# A minibinder against an Actinomyces ABC transporter

The target is an ABC transporter from Actinomyces, or possibly a single domain of one. The site considered here spans helices, strands and loops, and presents a mixture of nonpolar and charged side chains.

Target sequence: MLEVIDAQRRYRGGRGTGPVSLTVSAGEVLGVVGPNGAGKTTLFDALCGVGDLHAGIVRLDGRELGRRLPAELCGFLPEQSRLFPQLTALQACRFEAAMRRLEMEEDALGEHLTRFGCAGFRDTEVRRLSQGMTRRLGIACAFLGAPRVVVLDEPLNGLDVEGVLLFRRVLADYLDGGGMALMSSHILSVLDEVCERVILLKDGLVAATVDVPAGGAERAYLEVFGR

The binder is a helical miniprotein of 84 residues whose starting form cannot be placed on the target with confidence.

Starting sequence: MKLSKEEIELQKKVFKQADPKIVFEIVLGMDLSKEVVRKVSRLLLMYQNNEEDEDDIEDLTKFSEEDYKKQKEVIEKIIKKLNS

This is the structural model for those sequences.
Amino acid sequence: MLEVIDAQRRYRGGRGTGPVSLTVSAGEVLGVVGPNGAGKTTLFDALCGVGDLHAGIVRLDGRELGRRLPAELCGFLPEQSRLFPQLTALQACRFEAAMRRLEMEEDALGEHLTRFGCAGFRDTEVRRLSQGMTRRLGIACAFLGAPRVVVLDEPLNGLDVEGVLLFRRVLADYLDGGGMALMSSHILSVLDEVCERVILLKDGLVAATVDVPAGGAERAYLEVFGR
Amino acid sequence: MKLSKEEIELQKKVFKQADPKIVFEIVLGMDLSKEVVRKVSRLLLMYQNNEEDEDDIEDLTKFSEEDYKKQKEVIEKIIKKLNS
């Protein structure tokens, strides 16, 4: 179980997130919902991305890990690609493995890319990929090495139908293996489909935590943010 | 140990000019702590995508004494490659 306890990452001027507390169980996707500027990106970056938490702690299976998840335990898909434009898809995947201290041979990286629908462009530079190809590659990098936790910011943006079906299969397999995920989507019906719970962020704070029966995330959003 | 303002400006200049493939080779070729690998990689990404944030830079430029020496060596190796 992932525990995030009183997590804060605030910038000058008060933007950002916190205090935020949340839990994610093994095999669960926790949905994170809120308008632009609600603190989603800051929270995700502080947990797995660029920054660290300024306050609060992260715990995994009862063990304190400090102010973020260690790189070997977490995969991250940001909303805007942060892949290096000069690298090929295979090189980007290899760089991700190195950052997470994964011992993976080139053949294993190639198999991973194939499983994520990236085989046809493995030797193509990131700057030459379409938006959909770039998103698939980002997803492949986030799931590389089957991390304990994945943080997914708008993972379906730019995917065609085949890409969405692939993502759903990958996510289902990951959760069946006991993986834990945080996920945002502006398509609230997607969250209703894959999440048992969502948190609603407003001004960097948890405005609500709701259980999500079919159709619940959209209703909860309107109750908190609608008029 | 926190990098000086001059050291931060040097890092910025170096990372904006560096080829990520070369940085990747240097990082893999050195015995670096997890923190040095993470911070160097994120600074490189941040500077090359023009996603600079003063608070993130502050966090990413704090090192233990040992890690400070290692990150300095990384920068020196990159500069050497840029000059060759």
């Amino acid at each position: 179980m992932l525990e995030v306890i009183d997590a804060q990452r605030r910038y000058r001027g008060g933007r950002g997130t916190g205090p935020v507390s949340l839990t994610v169980s093994a095999g669960e996707v926790l949905g994170v919902v809120g308008p632009n500027g609600a603190g989603k990106t800051t929270l995700f970056d502080a947990l797995c991305g660029v920054g660290d938490l300024h306050a609060g702690i992260v715990r995994l299976d009862g063990r304190e890990l400090g102010r973020r998840l260690p790189a070997e335990l977490c995969g991250f898909l940001p909303e805007q690609s942060r892949l290096f434009p000069q690298l090929t898809a295979l090189q980007a995947c290899r760089f991700e493995a190195a950052m997470r201290r994964l011992e993976m041979e080139e053949d294993a990286l190639g198999e991973h890319l194939t499983r994520f629908g990236c085989a046809g462009f493995r030797d193509t530079e990131v700057r030459r990929l379409s938006q959909g190809m770039t998103r698939r590659l980002g997803i492949a990098c986030a799931f590389l090495g089957a991390p304990r936790v994945v943080v997914l910011d708008e993972p379906l943006n730019g995917l065609d139908v085949e890409g969405v079906l692939l993502f759903r299969r990958v996510l289902a397999d990951y959760l069946d293996g006991g993986g834990m995920a945080l996920m945002s989507s502006h398509i609230l019906s997607v969250l209703d489909e894959v999440c048992e719970r969502v948190i609603l962020l407003k001004d960097g704070l948890v405005a609500a935590t709701v259980d999500v029966p079919a159709g619940g995330a959209e209703r909860a959003y309107l109750e908190v943010f609608g008029r | 140990m926190k990098l000086s303002k001059e050291e931060i400006e040097l890092q910025k200049k170096v990372f904006k000019q560096a080829d990520p493939k070369i940085v990747f080779e240097i990082v893999l070729g050195m015995d670096l702590s997890k923190e040095v690998v993470r911070k160097v990689s994120r600074l490189l990404l941040m500077y090359q995508n023009n996603e600079e944030d003063e608070d993130d830079i502050e966090d990413l430029t704090k090192f233990s004494e040992e890690d400070y020496k290692k990150q300095k060596e990384v920068i020196e190796k990159i500069i050497k490659k840029l000059n060759s």

Every structure described here, like every gain, loss or neutral effect, is a computational estimate and not a measurement. Each candidate carries a substitution in the binder and is compared with the parent sequence, the best design up to that point.

## 1. Asp55Leu

Asp55Leu is predicted to be detrimental to binding, relative to the parent sequence. It replaces a carboxylate in the binder's fourth helix with a nonpolar branch. Neither version adopts a reliable position on the target, so contacts cannot explain the loss. The starting design remains the parent.

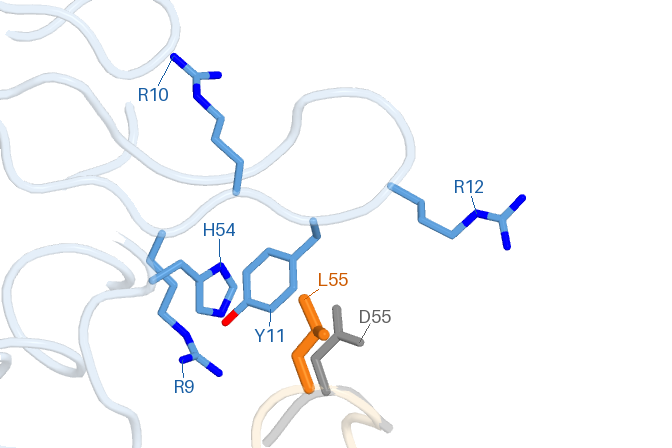
Asp55Leu, with the old side chain in gray, the new one in orange, and target residues including Arg9, Tyr11 and Arg12 in blue. In every panel, a dashed line is a polar contact in that particular model; the text goes by what most predictions agree on, which may be fewer bonds.

## 2. Leu45Trp

For Leu45Trp, the computed consequence for complex formation is a large gain. With leucine at this position in the third helix, the binder has no well-defined placement. With tryptophan it has one, and the indole lies against target Ser81, Arg82 and Phe84. The broad ring probably anchors the helix by covering more of this target loop than leucine can. This candidate becomes the parent sequence.

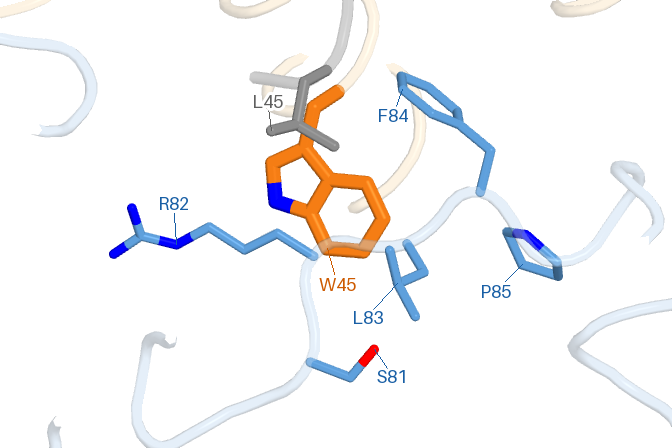
Leu45Trp beside the target loop from Ser81 to Pro85.

## 3. Lys34Glu

Lys34Glu brings essentially no change in predicted binding. The lysine, in the third helix, forms a salt bridge with target Glu72 and touches target Arg101. Glutamate pairs instead with target Arg68, rests against Pro70 and Ala71, and hydrogen-bonds to the Ala71 backbone. It also sits near the like charge of Glu72, and binder Glu35 loses its own bridge to Arg68. Gains and costs appear to cancel, and the parent is kept.

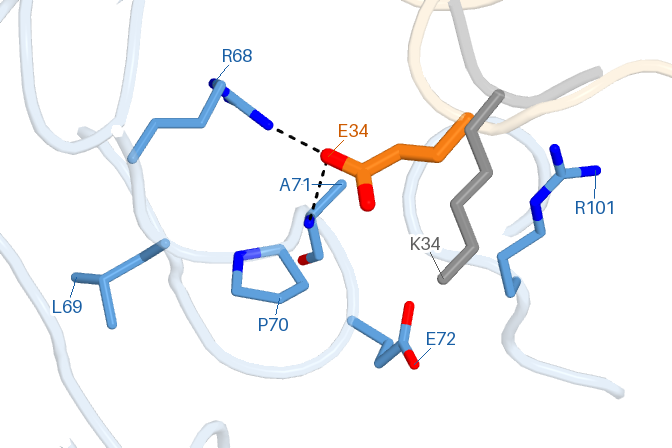
Lys34Glu with target Arg68, Pro70, Ala71, Glu72 and Arg101.

## 4. Ser41Lys

Ser41Lys is expected to benefit binding. The short serine in the third helix touches target Phe95, whereas lysine reaches target Glu96 to form a salt bridge and lies along Met99. Lysine plausibly suits this spot because it offers both a hydrocarbon stem and a charged tip. Binder Leu28 also picks up target Phe95, and binder Trp45 extends to target Leu83. The substitution is carried forward.

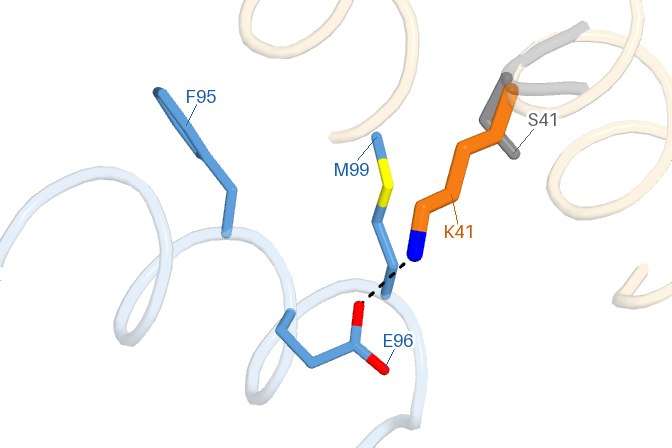
Ser41Lys with target Phe95, Glu96 and Met99.

## 5. Trp45Tyr

The modelled effect of Trp45Tyr on complex formation is a loss. Tryptophan covers target Ser81, Arg82, Leu83 and Phe84. Tyrosine keeps Arg82 and Phe84 and hydrogen-bonds to the Ser81 backbone, but gives up Leu83. In this parent, the hydrogen bond and a new contact between binder Leu60 and target Val50 seem not to make up for the smaller ring. Trp45 stays.

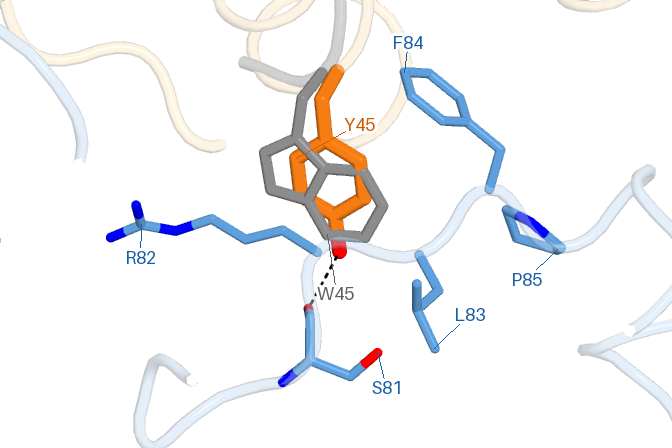
Trp45Tyr beside target Ser81, Arg82, Leu83 and Phe84.

## 6. Glu51Asp

Glu51Asp gives a binder predicted to be about as good as its parent. Neither side chain at this binder loop position makes a lasting contact with the target, so shortening it while keeping the charge presumably leaves the interface undisturbed. The substitution is not adopted.

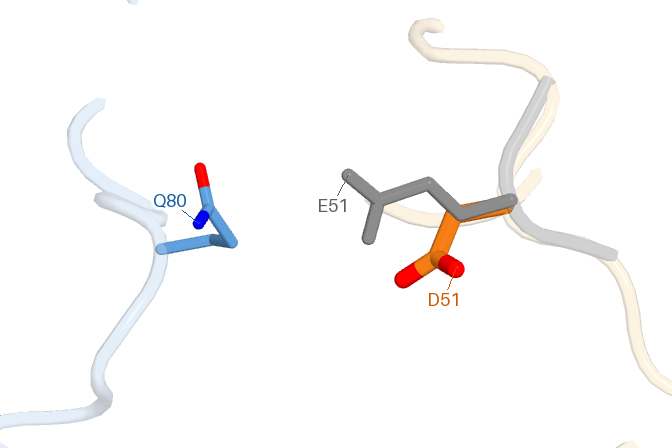
Glu51Asp shown with target Gln80.

## 7. Glu58Trp

Glu58Trp is predicted to be strongly detrimental to binding. Glutamate in the fourth helix forms a salt bridge with target Arg12, and with tryptophan in its place the binder no longer docks in any dependable way. The lost charge pair, the added bulk or both may be responsible. The parent keeps Glu58.

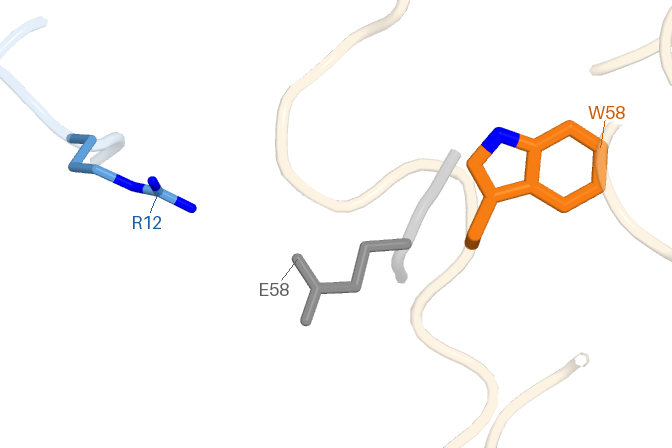
Glu58Trp shown with target Arg12.

## 8. Lys34Pro

For Lys34Pro, the computed consequence for complex formation is a gain. Proline gives up the lysine's salt bridge with target Glu72 but sits against both Glu72 and Arg101. Elsewhere, binder Lys21 gains contact with target Gln86 and a bridge to Glu125, binder Phe24 trades target Phe84 for Gln91, and binder Leu28 leaves target Phe95 and Ala98.

Since glutamate was also tolerated here, the positive charge seems dispensable. Proline may help by stiffening the start of the third helix and adjusting how the binder sits. Pro34 joins the parent sequence.

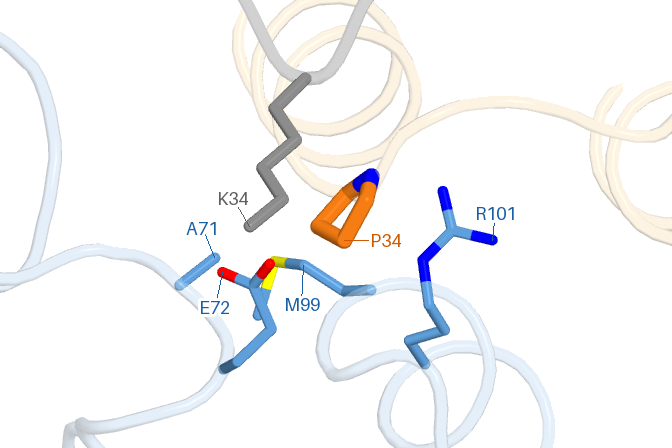
Lys34Pro with target Ala71, Glu72, Met99 and Arg101.

## 9. Val27Leu

Val27Leu yields a worse predicted binder. Valine in the second helix rests on target Phe95, while leucine, though longer, finds no stable partner. Binder Lys21 exchanges target Gln86 and the Glu125 bridge for Leu87, binder Phe24 returns from target Gln91 to Phe84, and binder Leu28 regains target Ala98. The compact valine probably fits the parent's arrangement better, and it is retained.

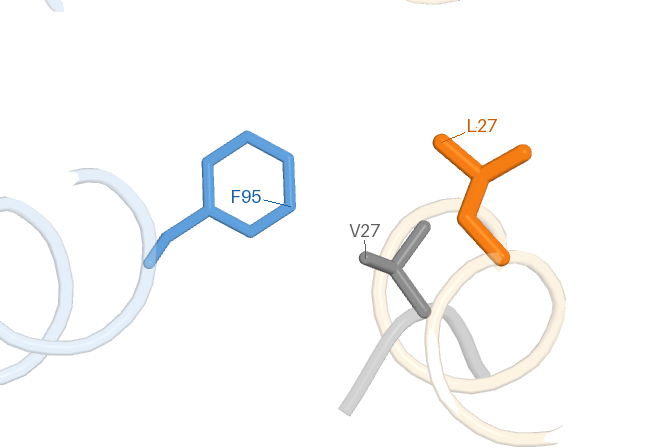
Val27Leu shown with target Phe95.

## 10. Asp19Ser

Asp19Ser is expected to weaken binding relative to the parent sequence. The aspartate, in a binder loop, only grazes target Gln86, and serine has no persistent contact. Binder Lys21 loses Gln86 as well, and binder Arg38 loses its hydrogen bond to the backbone of target Gly49. The cost may be indirect, perhaps because aspartate helps organize the start of the second helix. Asp19 stays.

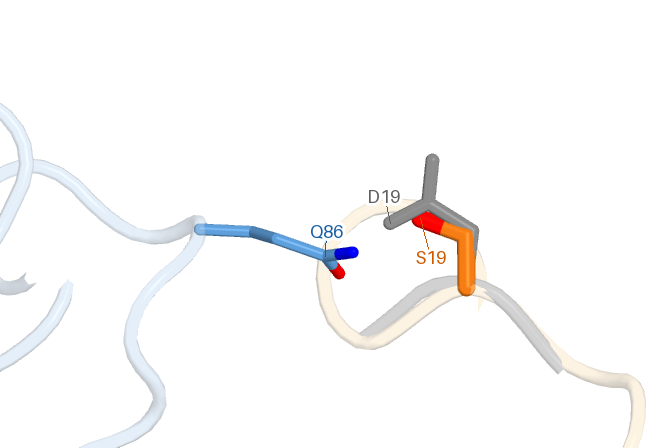
Asp19Ser shown with target Gln86.

## 11. Trp45Tyr

Trp45Tyr, now made in the parent containing Pro34, makes no appreciable difference to modelled complex formation. Tyrosine again loses target Leu83, keeps Arg82 and Phe84, and hydrogen-bonds to the Ser81 backbone. The balance between ring size and hydrogen bonding apparently depends on the rest of the binder, as the local contacts do not explain why the result differs from before. The parent retains tryptophan.

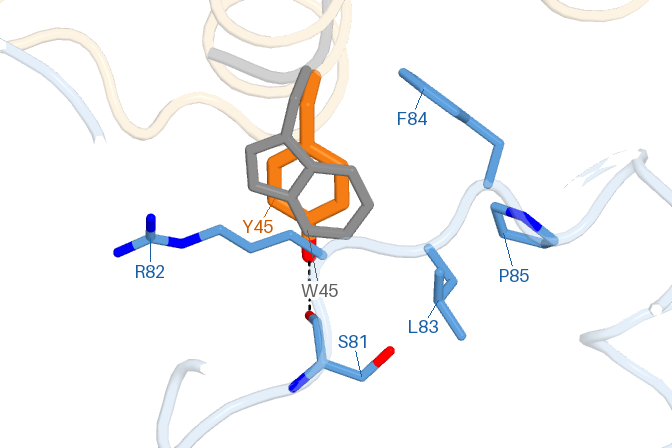
Trp45Tyr with the target segment from Ser81 to Pro85.

## 12. Phe24Leu

Phe24Leu yields a better predicted binder. Phenylalanine in the second helix contacts target Leu87, Gln91, Arg94 and Phe95. Leucine keeps all but Leu87, which binder Pro20 and Lys21 now touch, while Lys21 leaves target Gln86. The smaller side chain may let the start of this helix settle more snugly against the target. Leu24 is carried forward.

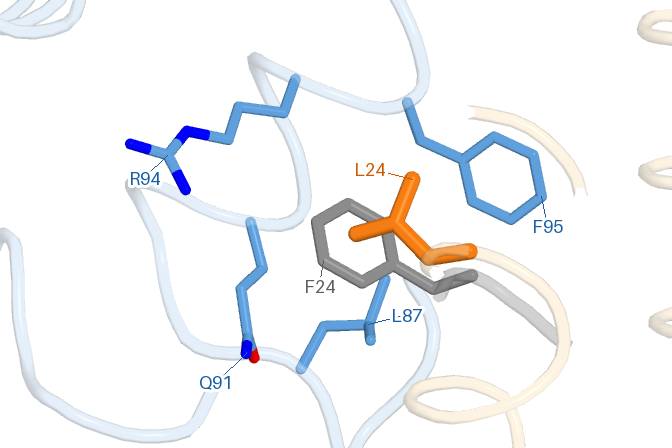
Phe24Leu with target Leu87, Gln91, Arg94 and Phe95.

## 13. Asp56Trp

Asp56Trp is predicted to be neutral for binding. Aspartate in the fourth helix pairs with target Arg9, hydrogen-bonds to Tyr11, and touches Tyr11 and Val50. Tryptophan loses the ion pair but still hydrogen-bonds to Tyr11, and spreads over target Arg9, Asp45, Ala46, Val50 and Gly51.

Meanwhile, binder Asp53 and Glu54 lose their bridges to target Arg15 and Arg12, respectively, and binder Asp55 loses its hydrogen bond to the Arg12 backbone. The extra packing seems only to offset these polar losses, and the parent is unchanged.

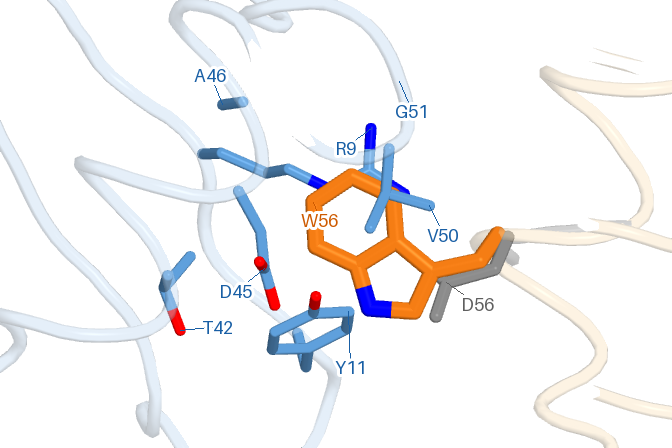
Asp56Trp with target Arg9, Tyr11, Asp45, Ala46, Val50 and Gly51.

## 14. Asp55Glu

For Asp55Glu, the computed consequence for complex formation is negligible. Aspartate in the fourth helix lies against target Tyr11 and Arg12, holding the latter by a salt bridge and a backbone hydrogen bond. Glutamate keeps only Tyr11, and binder Asp53 loses its bridge to target Arg15. The contacts alone would suggest a cost, so the conserved charge may matter more than exact pairing. Asp55 is kept.

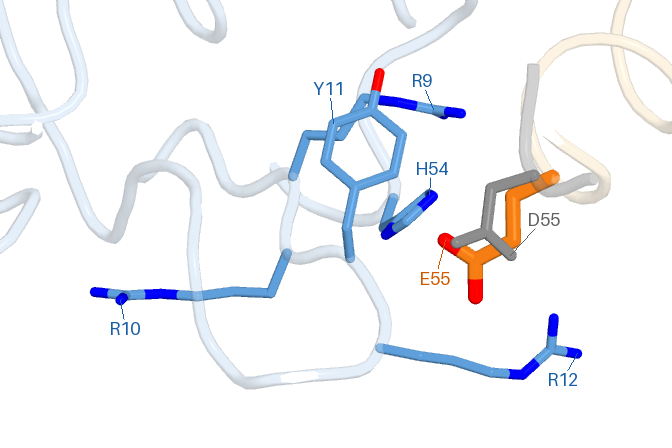
Asp55Glu with target Arg9, Arg10, Tyr11, Arg12 and His54.

## 15. Gln48Lys

Gln48Lys leaves predicted binding about the same. Glutamine in the third helix just brushes target Phe84 and Gln86, and lysine engages nothing consistently. The position appears peripheral, with little to lose and no partner for the new charge. The parent sequence stands.

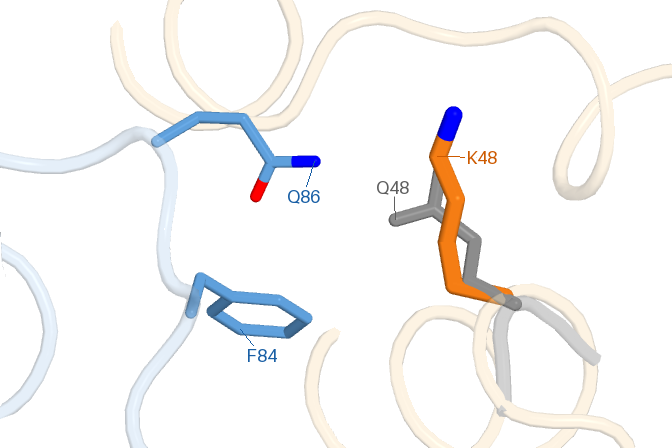
Gln48Lys with target Phe84 and Gln86.

## 16. Leu44Phe

Leu44Phe is expected to be severely detrimental to binding. Leucine in the third helix meets target Phe84, and phenylalanine reaches Phe95 as well. Binder Val27 shifts from target Phe95 to Met99, binder Leu24 loses target Gln91, and binder Lys21 loses its bridge to target Glu125. Although binder Leu28 and Lys41 gain target Ala98 and Met99, respectively, the larger ring probably crowds the second helix out of position. Leu44 is retained.

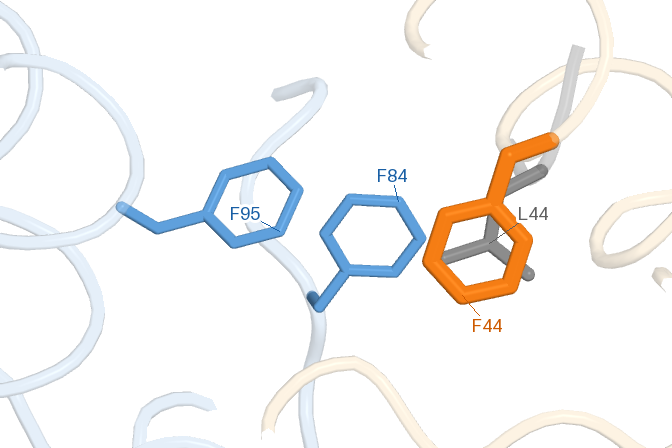
Leu44Phe with target Phe84 and Phe95.

## What the target wants from a binder

The best design of the series is candidate 12, which carries Phe24Leu + Lys34Pro + Ser41Lys + Leu45Trp. It is predicted to bind far better than the start, with a confidently modelled interface.

Final sequence: MKLSKEEIELQKKVFKQADPKIVLEIVLGMDLSPEVVRKVKRLLWMYQNNEEDEDDIEDLTKFSEEDYKKQKEVIEKIIKKLNS

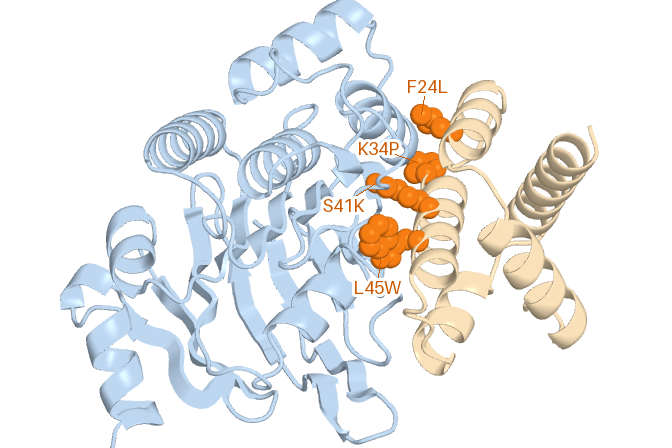
The whole final complex, with the target in pale blue, the binder in pale orange and side chains that differ from the start as orange spheres.

The predictions favor a closely fitted nonpolar center around target Phe84 and Phe95. Binder position 45 does best with an aromatic ring on the target's Ser81 to Phe84 loop, tryptophan more consistently than tyrosine. Nearby, the binder's aliphatic Leu24, Val27 and Leu44 each outperform the larger residue compared with them. Lysine is preferred at binder position 41, where it reaches target Glu96, and proline at 34, against target Glu72 and Arg101.

Around this center, the models favor complementary charge. The binder's acidic stretch from Asp53 to Asp59 faces target Arg9, Arg12 and Arg15, while binder Lys21 and Glu35 pair with target Glu125 and Arg68, respectively. Binder Asp19 is preferred to serine despite its slight contact, whereas positions 48 and 51 tolerate the polar alternatives tried.

The predictions argue against extra bulk at binder positions 27 and 44, and against exchanging the acids at 55 and 58 for hydrophobic residues. A side chain that touches more of this target offers no expected advantage when its neighbors lose their own partners as a result.